# Mutating an antibody Fv against a bacterial acylphosphatase

The target was a bacterial acylphosphatase, a small enzyme that hydrolyzes acyl phosphates.

Target sequence: MEKWHYLIKGKVQGVGFRWYVLNIARRIGISGWVKNLPDGRVEIVAESEPEQLELFTENIKKGHLGQNIYQINIEKAPATGKFKDFNISFS

Starting Fv: VH: EVTLKESGPALVKPTQTLTLTCTFSGFSKLASDEALGWIRQPPGKALEWLANIARDDEKDYNPSLKNRLTISKDTSKNQVVLTMTNMDPVDTATYYCARGNSLGIGVWGQGTMVTVSS VL: DIQMTQSPSSLSASVGDRVTITCLASEDILDYLAWYQQKPGKAPKLLIYAADTLESGVPSRFSGSGSGTDYTLTISSLQPEDFATYYCQQNLLFPLTFGGGTKVEIK

Numbering is sequential along each chain; binder residues are marked VH or VL, and unmarked residues are the target's. The site centered on a helix bearing R18, W19, Y20, N23, R26 and R27, flanked by loops around G14, H64 and F90.

Initially, acidic VH residues paired with R18 and R26, VL D31 paired with R27, and both CDR3 loops met W19 and N23. All structures and binding outcomes here were predicted, and nothing was measured.

## 1. VL position 32

Mutating Y to W at VL position 32 gave a variant predicted to bind more weakly than the starting design. The tyrosine had rested against N23 and hydrogen-bonded to its backbone. No reliable pose emerged with tryptophan, which lacks the hydroxyl and may have been too bulky.

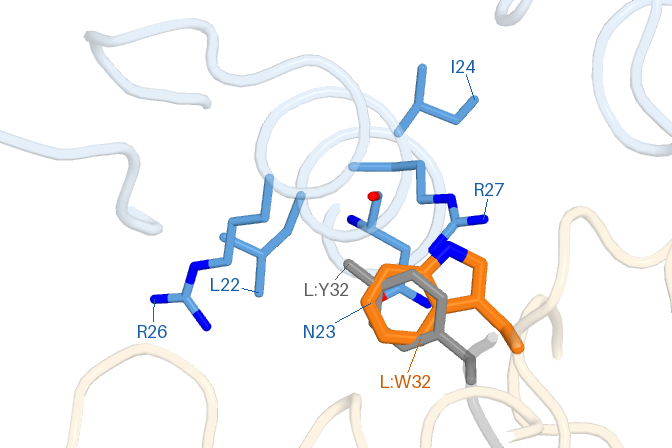
Y to W at VL position 32, with the old side chain gray, the new one orange, and target residues including N23 and R27 blue. The close-ups each come from a single predicted structure, whose polar contacts are dashed; some don't hold up in repeat predictions, and the text doesn't count them.

## 2. VH position 102

With S to P at VH position 102, the variant outperformed the starting design in silico and became the current lead. The CDR-H3 serine had touched W19 and hydrogen-bonded to N23; proline packed against both. Its compact ring may have fitted the helix surface or steadied the loop, outweighing the loss of a hydrogen bond between VH S32 and the I88 backbone.

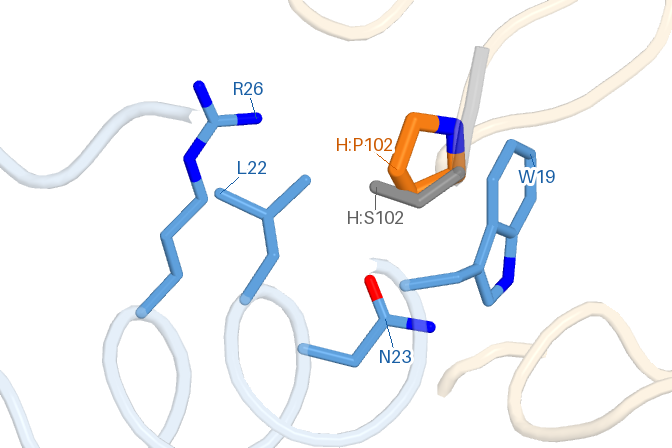
S to P at VH position 102, beside target W19, L22, N23 and R26.

## 3. VH position 101 and VL positions 27, 93 and 94

This variant combined N to W at VH position 101 with E to M at VL position 27, L to F at 93 and F to Y at 94. It was predicted to bind far more weakly than the current lead.

VH N101 and VL E27 had only grazed the target, whereas VL L93 lay against Y20, H64 and L65, and VL F94 against G16 and W19. Larger aromatics may have crowded the interface, but the pose was uncertain and no mutation was isolated.

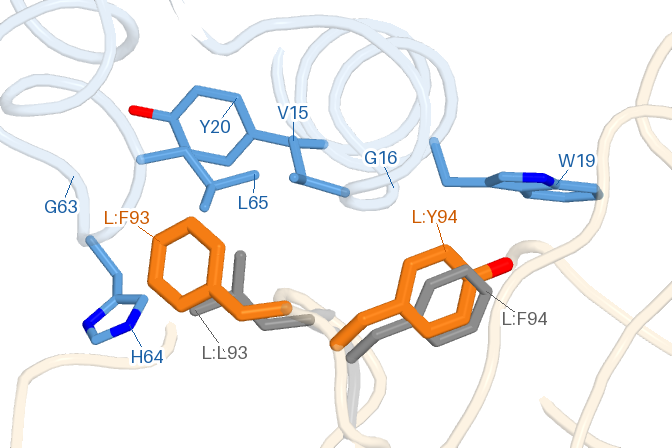
L to F at VL position 93 and F to Y at 94, near target W19, Y20 and H64.

## 4. VH positions 33, 58 and 60 and VL position 27

D to N at VH position 33, E to D at 58 and D to L at 60 accompanied E to R at VL position 27. Together they underperformed badly in silico.

VH D33 had paired with R26, VH E58 had engaged R18, N36 and the G14 backbone, and VH D60 had hydrogen-bonded to the G16 backbone. Removing or shortening these acids plausibly disrupted the network, though no dependable structure showed how.

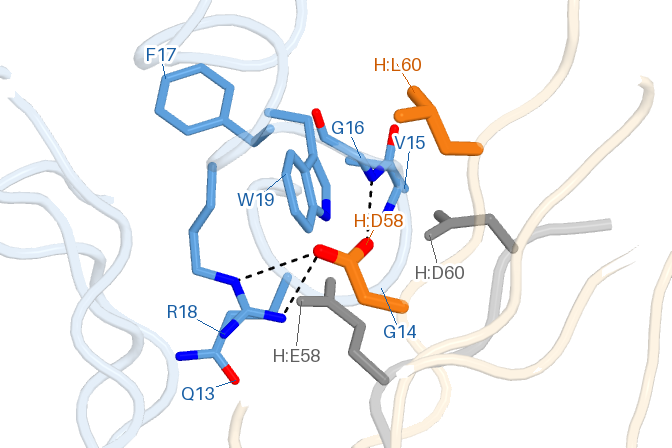
E to D at VH position 58 and D to L at 60, near target G14, G16 and R18.

## 5. VH position 32

Changing S to I at VH position 32 made predicted binding much weaker. The small CDR-H1 serine had nestled against I88 and F90. Despite those hydrophobic neighbors, the isoleucine variant could not be placed confidently, suggesting too little room for a branched side chain.

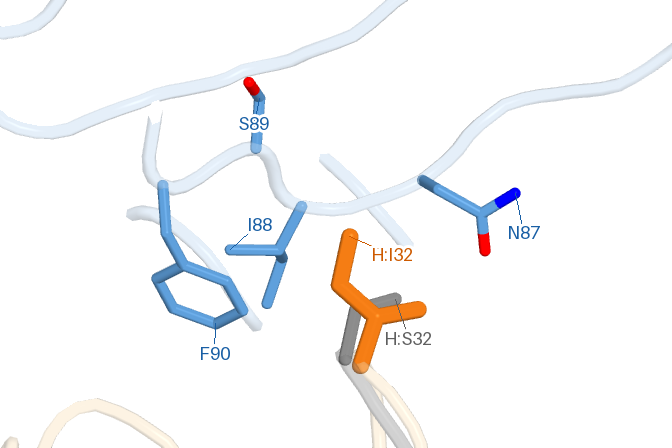
S to I at VH position 32, overlaid on the current lead's pose near target I88 and F90.

## 6. VH positions 59 and 101 and VL positions 31 and 93

The mutations were K to G at VH position 59, N to T at VH position 101, D to K at VL position 31 and L to D at VL position 93. The variant fell far behind in silico.

Its pose was unresolved. Both VH residues had been marginal contacts, but VL D31 had formed a salt bridge with R27, which lysine might repel. Aspartate may also have suited the Y20 and L65 patch poorly.

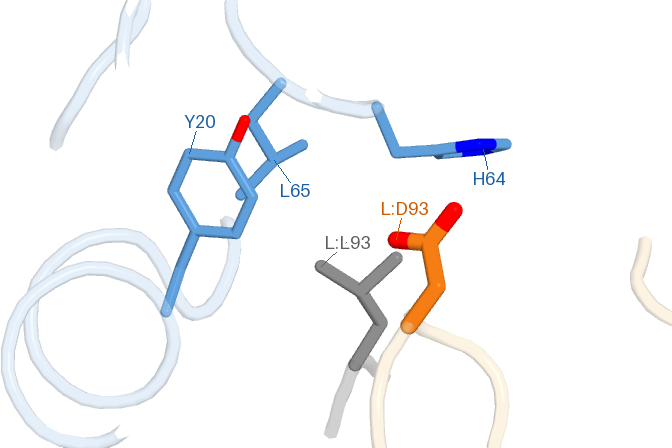
L to D at VL position 93, overlaid on the current lead's pose near target Y20, H64 and L65.

## 7. VL position 31

On its own, D to G at VL position 31 underperformed the current lead in silico. The salt bridge to R27 disappeared and glycine made no lasting contact, so the lost charge pairing was the likely cost.

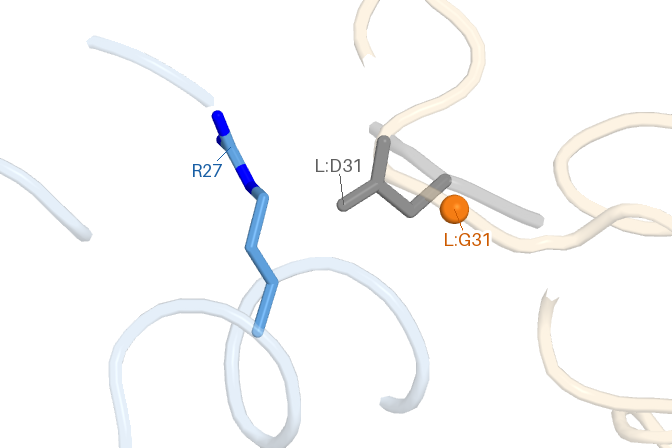
D to G at VL position 31, beside target R27.

## 8. VH position 32

A variant with S to V at VH position 32 was predicted to bind far more weakly. Serine had fitted against I88 and F90, but valine, like isoleucine, yielded no trustworthy pose. Even modest branching seemed poorly tolerated here.

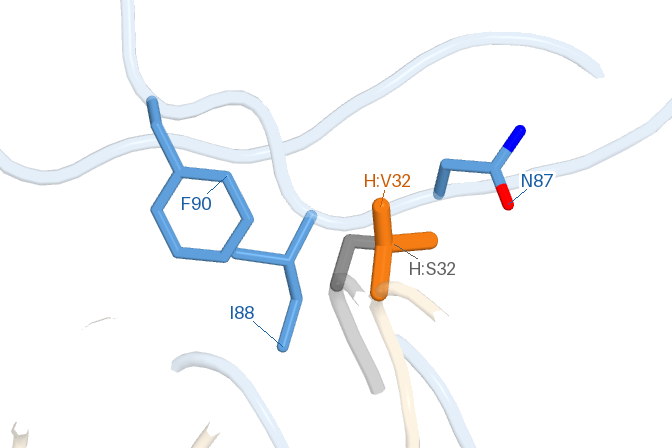
S to V at VH position 32, beside target N87, I88 and F90.

## 9. VH position 58 and VL positions 31, 91 and 93

E to Y at VH position 58 was tested with D to Y at VL position 31, N to W at 91 and L to I at 93. Predicted binding weakened sharply.

The tyrosines removed charges facing R18 and R27, while tryptophan added bulk where the VL N91 backbone had hydrogen-bonded to W19 and N23. Any of these, or altered packing near Y20, could have contributed; the modelled complex was too uncertain to tell.

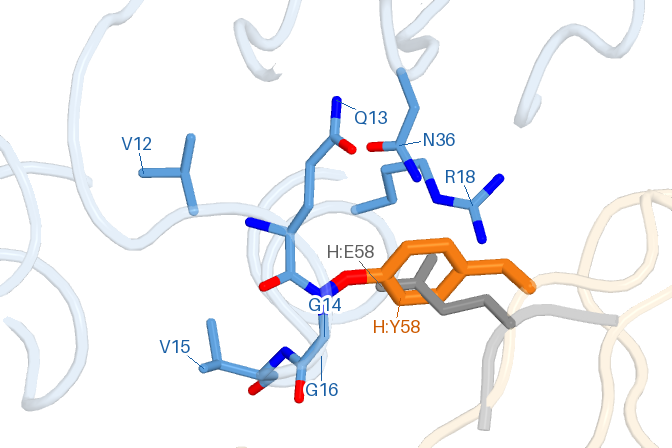
E to Y at VH position 58, near target G14, R18 and N36.

## 10. VH positions 32, 56 and 102 and VL position 94

This variant carried S to K at VH position 32, D to L at 56 and P to F at 102, plus F to L at VL position 94. It greatly underperformed in silico.

No convincing pose was found. The set enlarged two compact contact residues, removed the VH D56 charge facing R18 and took away the aromatic ring beside G16 and W19. Their separate effects remained unknown.

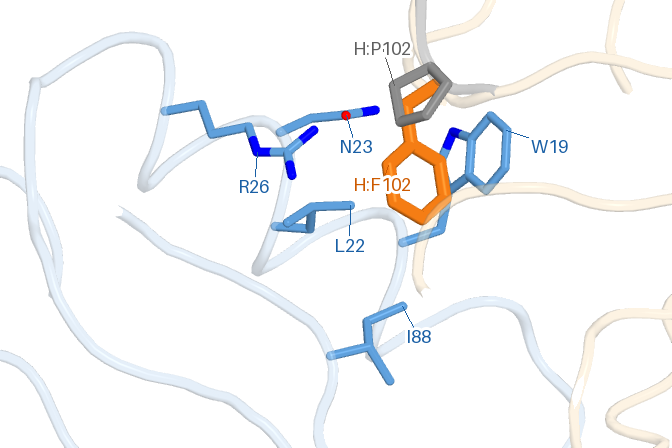
P to F at VH position 102, overlaid on the current lead's pose near target W19, L22 and N23.

## 11. VH position 29 and VL positions 31, 91 and 93

K to Q at VH position 29 accompanied D to G at VL position 31, N to T at 91 and L to G at 93. The variant was predicted to bind more tightly, and all four mutations entered the current lead.

VH position 29 made no steady contact either way, and VL T91 kept the backbone hydrogen bonds to W19 and N23. VL G93 gave up leucine's packing, but H64 gained contact with framework residue VL I2 and a backbone hydrogen bond with VL F94. Glycine may have let CDR-L3 settle around H64. Because losing VL D31 had hurt alone, the other mutations probably compensated, though none could be singled out.

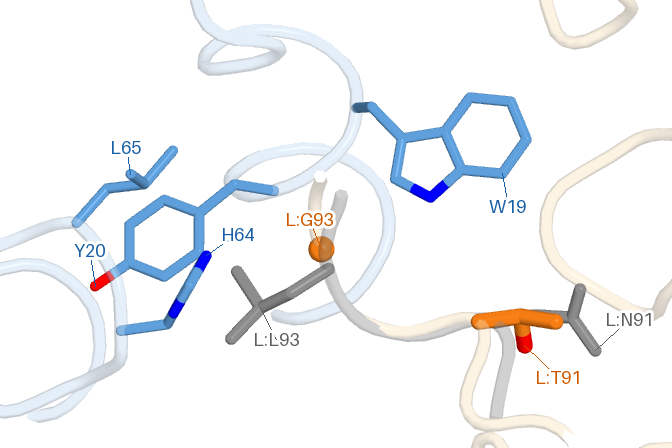
L to G at VL position 93 and N to T at 91, near target W19, Y20 and H64.

## 12. VH positions 59 and 102 and VL positions 93 and 94

K to Q at VH position 59 and P to M at 102 were combined with G to N at VL position 93 and F to T at 94. The result was predicted to bind much more weakly than the current lead.

VH K59 and VL G93 had only brushed the target, while VH P102 and VL F94 both pressed against W19. Losing both rings may have undermined that packing, although the new arrangement was uncertain.

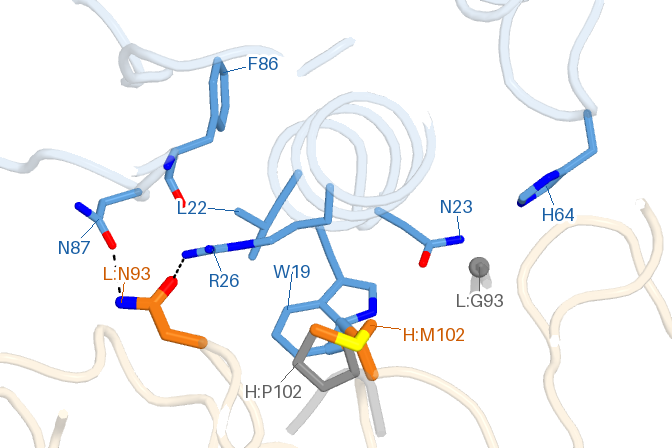
P to M at VH position 102 and G to N at VL position 93, near target W19, N23 and H64.

## 13. VL position 30

L to Q at VL position 30 underperformed by a wide margin in silico. The CDR-L1 leucine had contacted I24 and R27. Glutamine lost I24 but stayed against R27 and added a backbone hydrogen bond to it, while VL E27 gained contact with H64. A hydrophobic side chain may have been preferred, but these changes hardly explained so large a drop.

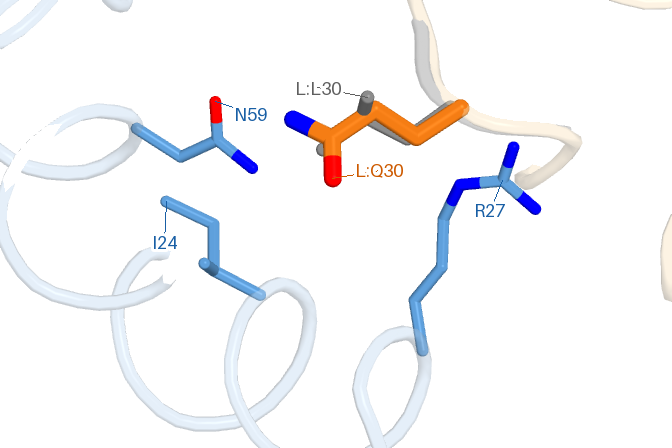
L to Q at VL position 30, beside target I24, R27 and N59.

## 14. VH position 100

G to A at VH position 100 tightened predicted binding and was carried into the current lead. Glycine had made no stable contact, and alanine only skimmed W19. The methyl group may have filled a small gap or restrained CDR-H3; the contacts alone explained little.

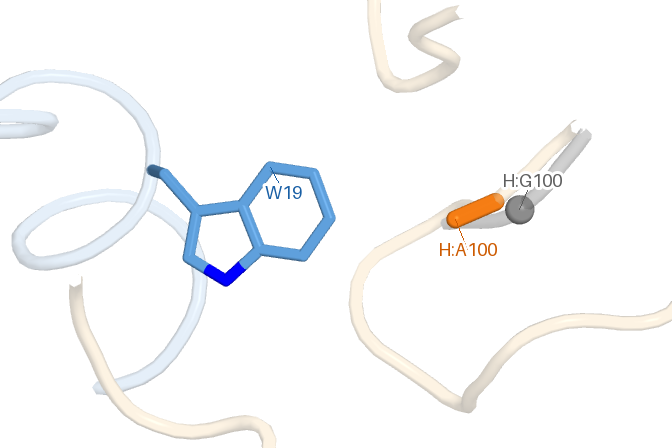
G to A at VH position 100, beside target W19.

## 15. VH position 56

With D to K at VH position 56, the Fv was predicted to bind far more weakly. Lysine still touched F90, but the salt bridge to R18 was gone. VH E58 also lost its hydrogen bond to G14, and VH S32 and VH R55 lost contact with I88 and F90, respectively. Charge repulsion probably disturbed this region, and new packing elsewhere did not compensate.

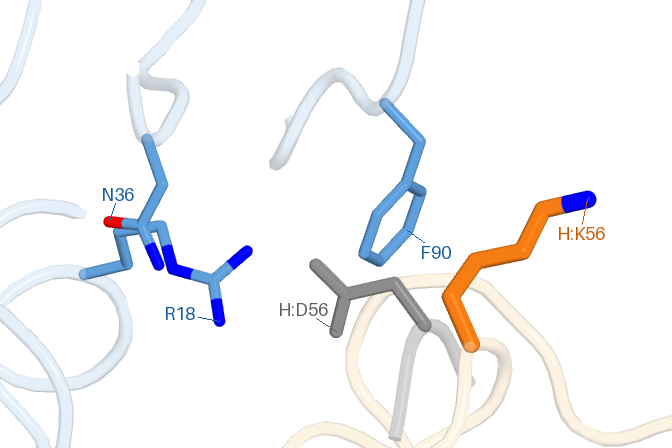
D to K at VH position 56, beside target R18, N36 and F90.

## 16. VL position 30

L to Q at VL position 30, now alongside VH A100, strongly underperformed in silico. Here leucine and glutamine made the same backbone hydrogen bond to R27. The contacts therefore did not explain the penalty, and loss of I24 packing could not account for both glutamine results.

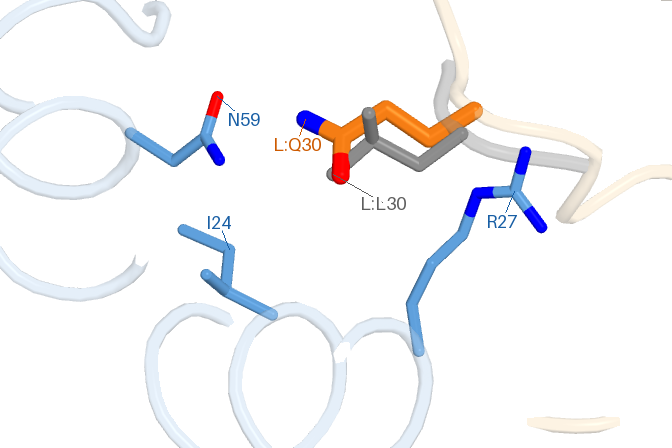
L to Q at VL position 30, with target I24, R27 and N59.

## 17. VH positions 32, 33 and 100 and VL position 93

S to D at VH position 32, D to E at 33 and A to L at 100 came with G to N at VL position 93. Predicted binding was far weaker.

VH D32 kept F90 but lost I88, and VH E33 traded the R26 salt bridge for a backbone hydrogen bond to W19. VH L100 packed against W19, and VL N93 against Y20 and H64. However, VH P102 and VL L92 lost their contacts with N23, and VL F94 its hydrogen bond to H64. The larger side chains may have displaced their neighbors.

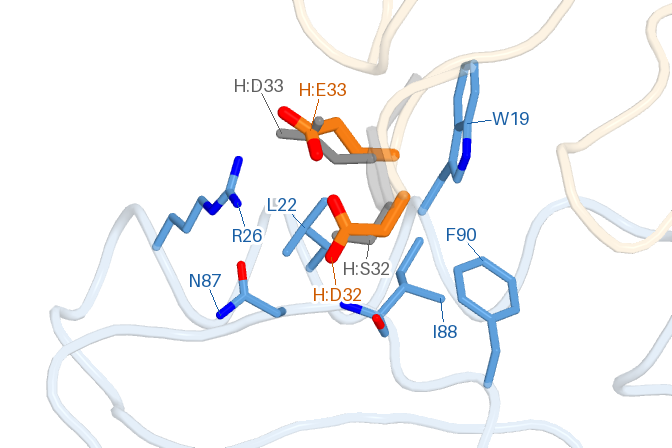
S to D at VH position 32 and D to E at 33, near target W19, R26, I88 and F90.

## 18. VH positions 52 and 56 and VL positions 27 and 94

N to D at VH position 52 and D to T at 56 joined E to D at VL position 27 and F to V at 94. The combination underperformed severely in silico.

Threonine removed a charge facing R18, valine removed the ring against G16 and W19, and the VL side chain touching H64 was shortened. VH N52 had scarcely reached W19. Without a credible pose, the cause remained open.

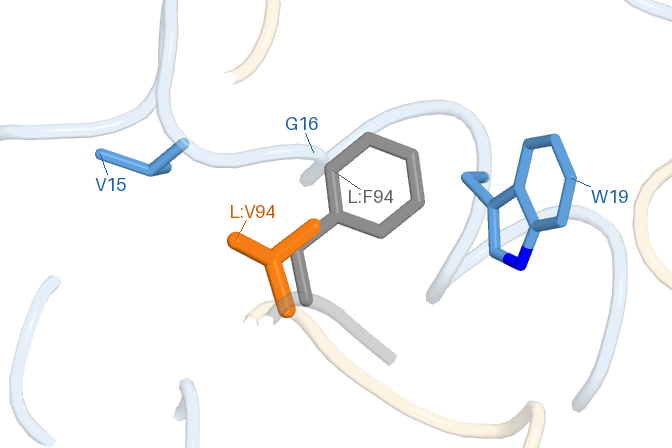
F to V at VL position 94, overlaid on the current lead's pose near target V15, G16 and W19.

## The final design

Variant 14 was best overall, carrying VH Q29, A100 and P102 with VL G31, T91 and G93. It was predicted to bind far more tightly than the starting Fv, and its interface was modelled with confidence.

Final Fv: VH: EVTLKESGPALVKPTQTLTLTCTFSGFSQLASDEALGWIRQPPGKALEWLANIARDDEKDYNPSLKNRLTISKDTSKNQVVLTMTNMDPVDTATYYCARANPLGIGVWGQGTMVTVSS VL: DIQMTQSPSSLSASVGDRVTITCLASEDILGYLAWYQQKPGKAPKLLIYAADTLESGVPSRFSGSGSGTDYTLTISSLQPEDFATYYCQQTLGFPLTFGGGTKVEIK

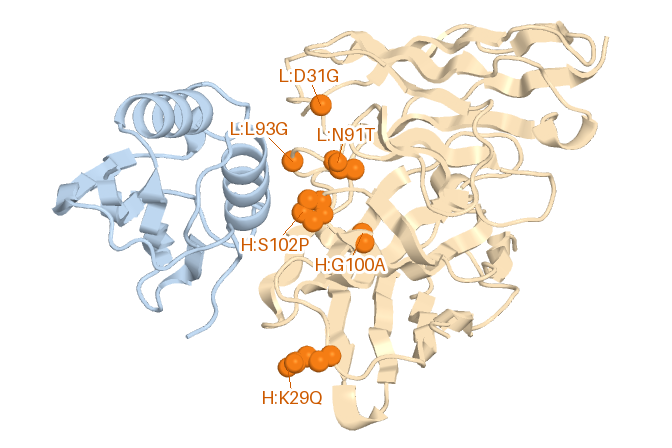
The final complex, with the target pale blue, the binder pale orange and side chains that differ from the start as orange spheres.

## What this target wants from a binder

The predictions favored acids facing the helix's arginines and the preceding loop: VH D33 at R26, VH D56 and E58 at R18, and VH D60 at the V15 and G16 backbone. Of these, only VH D56 was tested alone.

Around W19 and N23, they favored compact VH A100 and P102, aromatic VL Y32 and F94, and backbone hydrogen bonds from VL T91 and L92. Glycine at VL position 93 accompanied new contacts with H64, but was favored only within a combination.

The predictions argued against branched replacements for VH S32, positive charge at VH position 56, glutamine at VL position 30, tryptophan at VL position 32, and glycine at VL position 31 on its own. Overall, they favored small side chains that preserved the polar network over added bulk.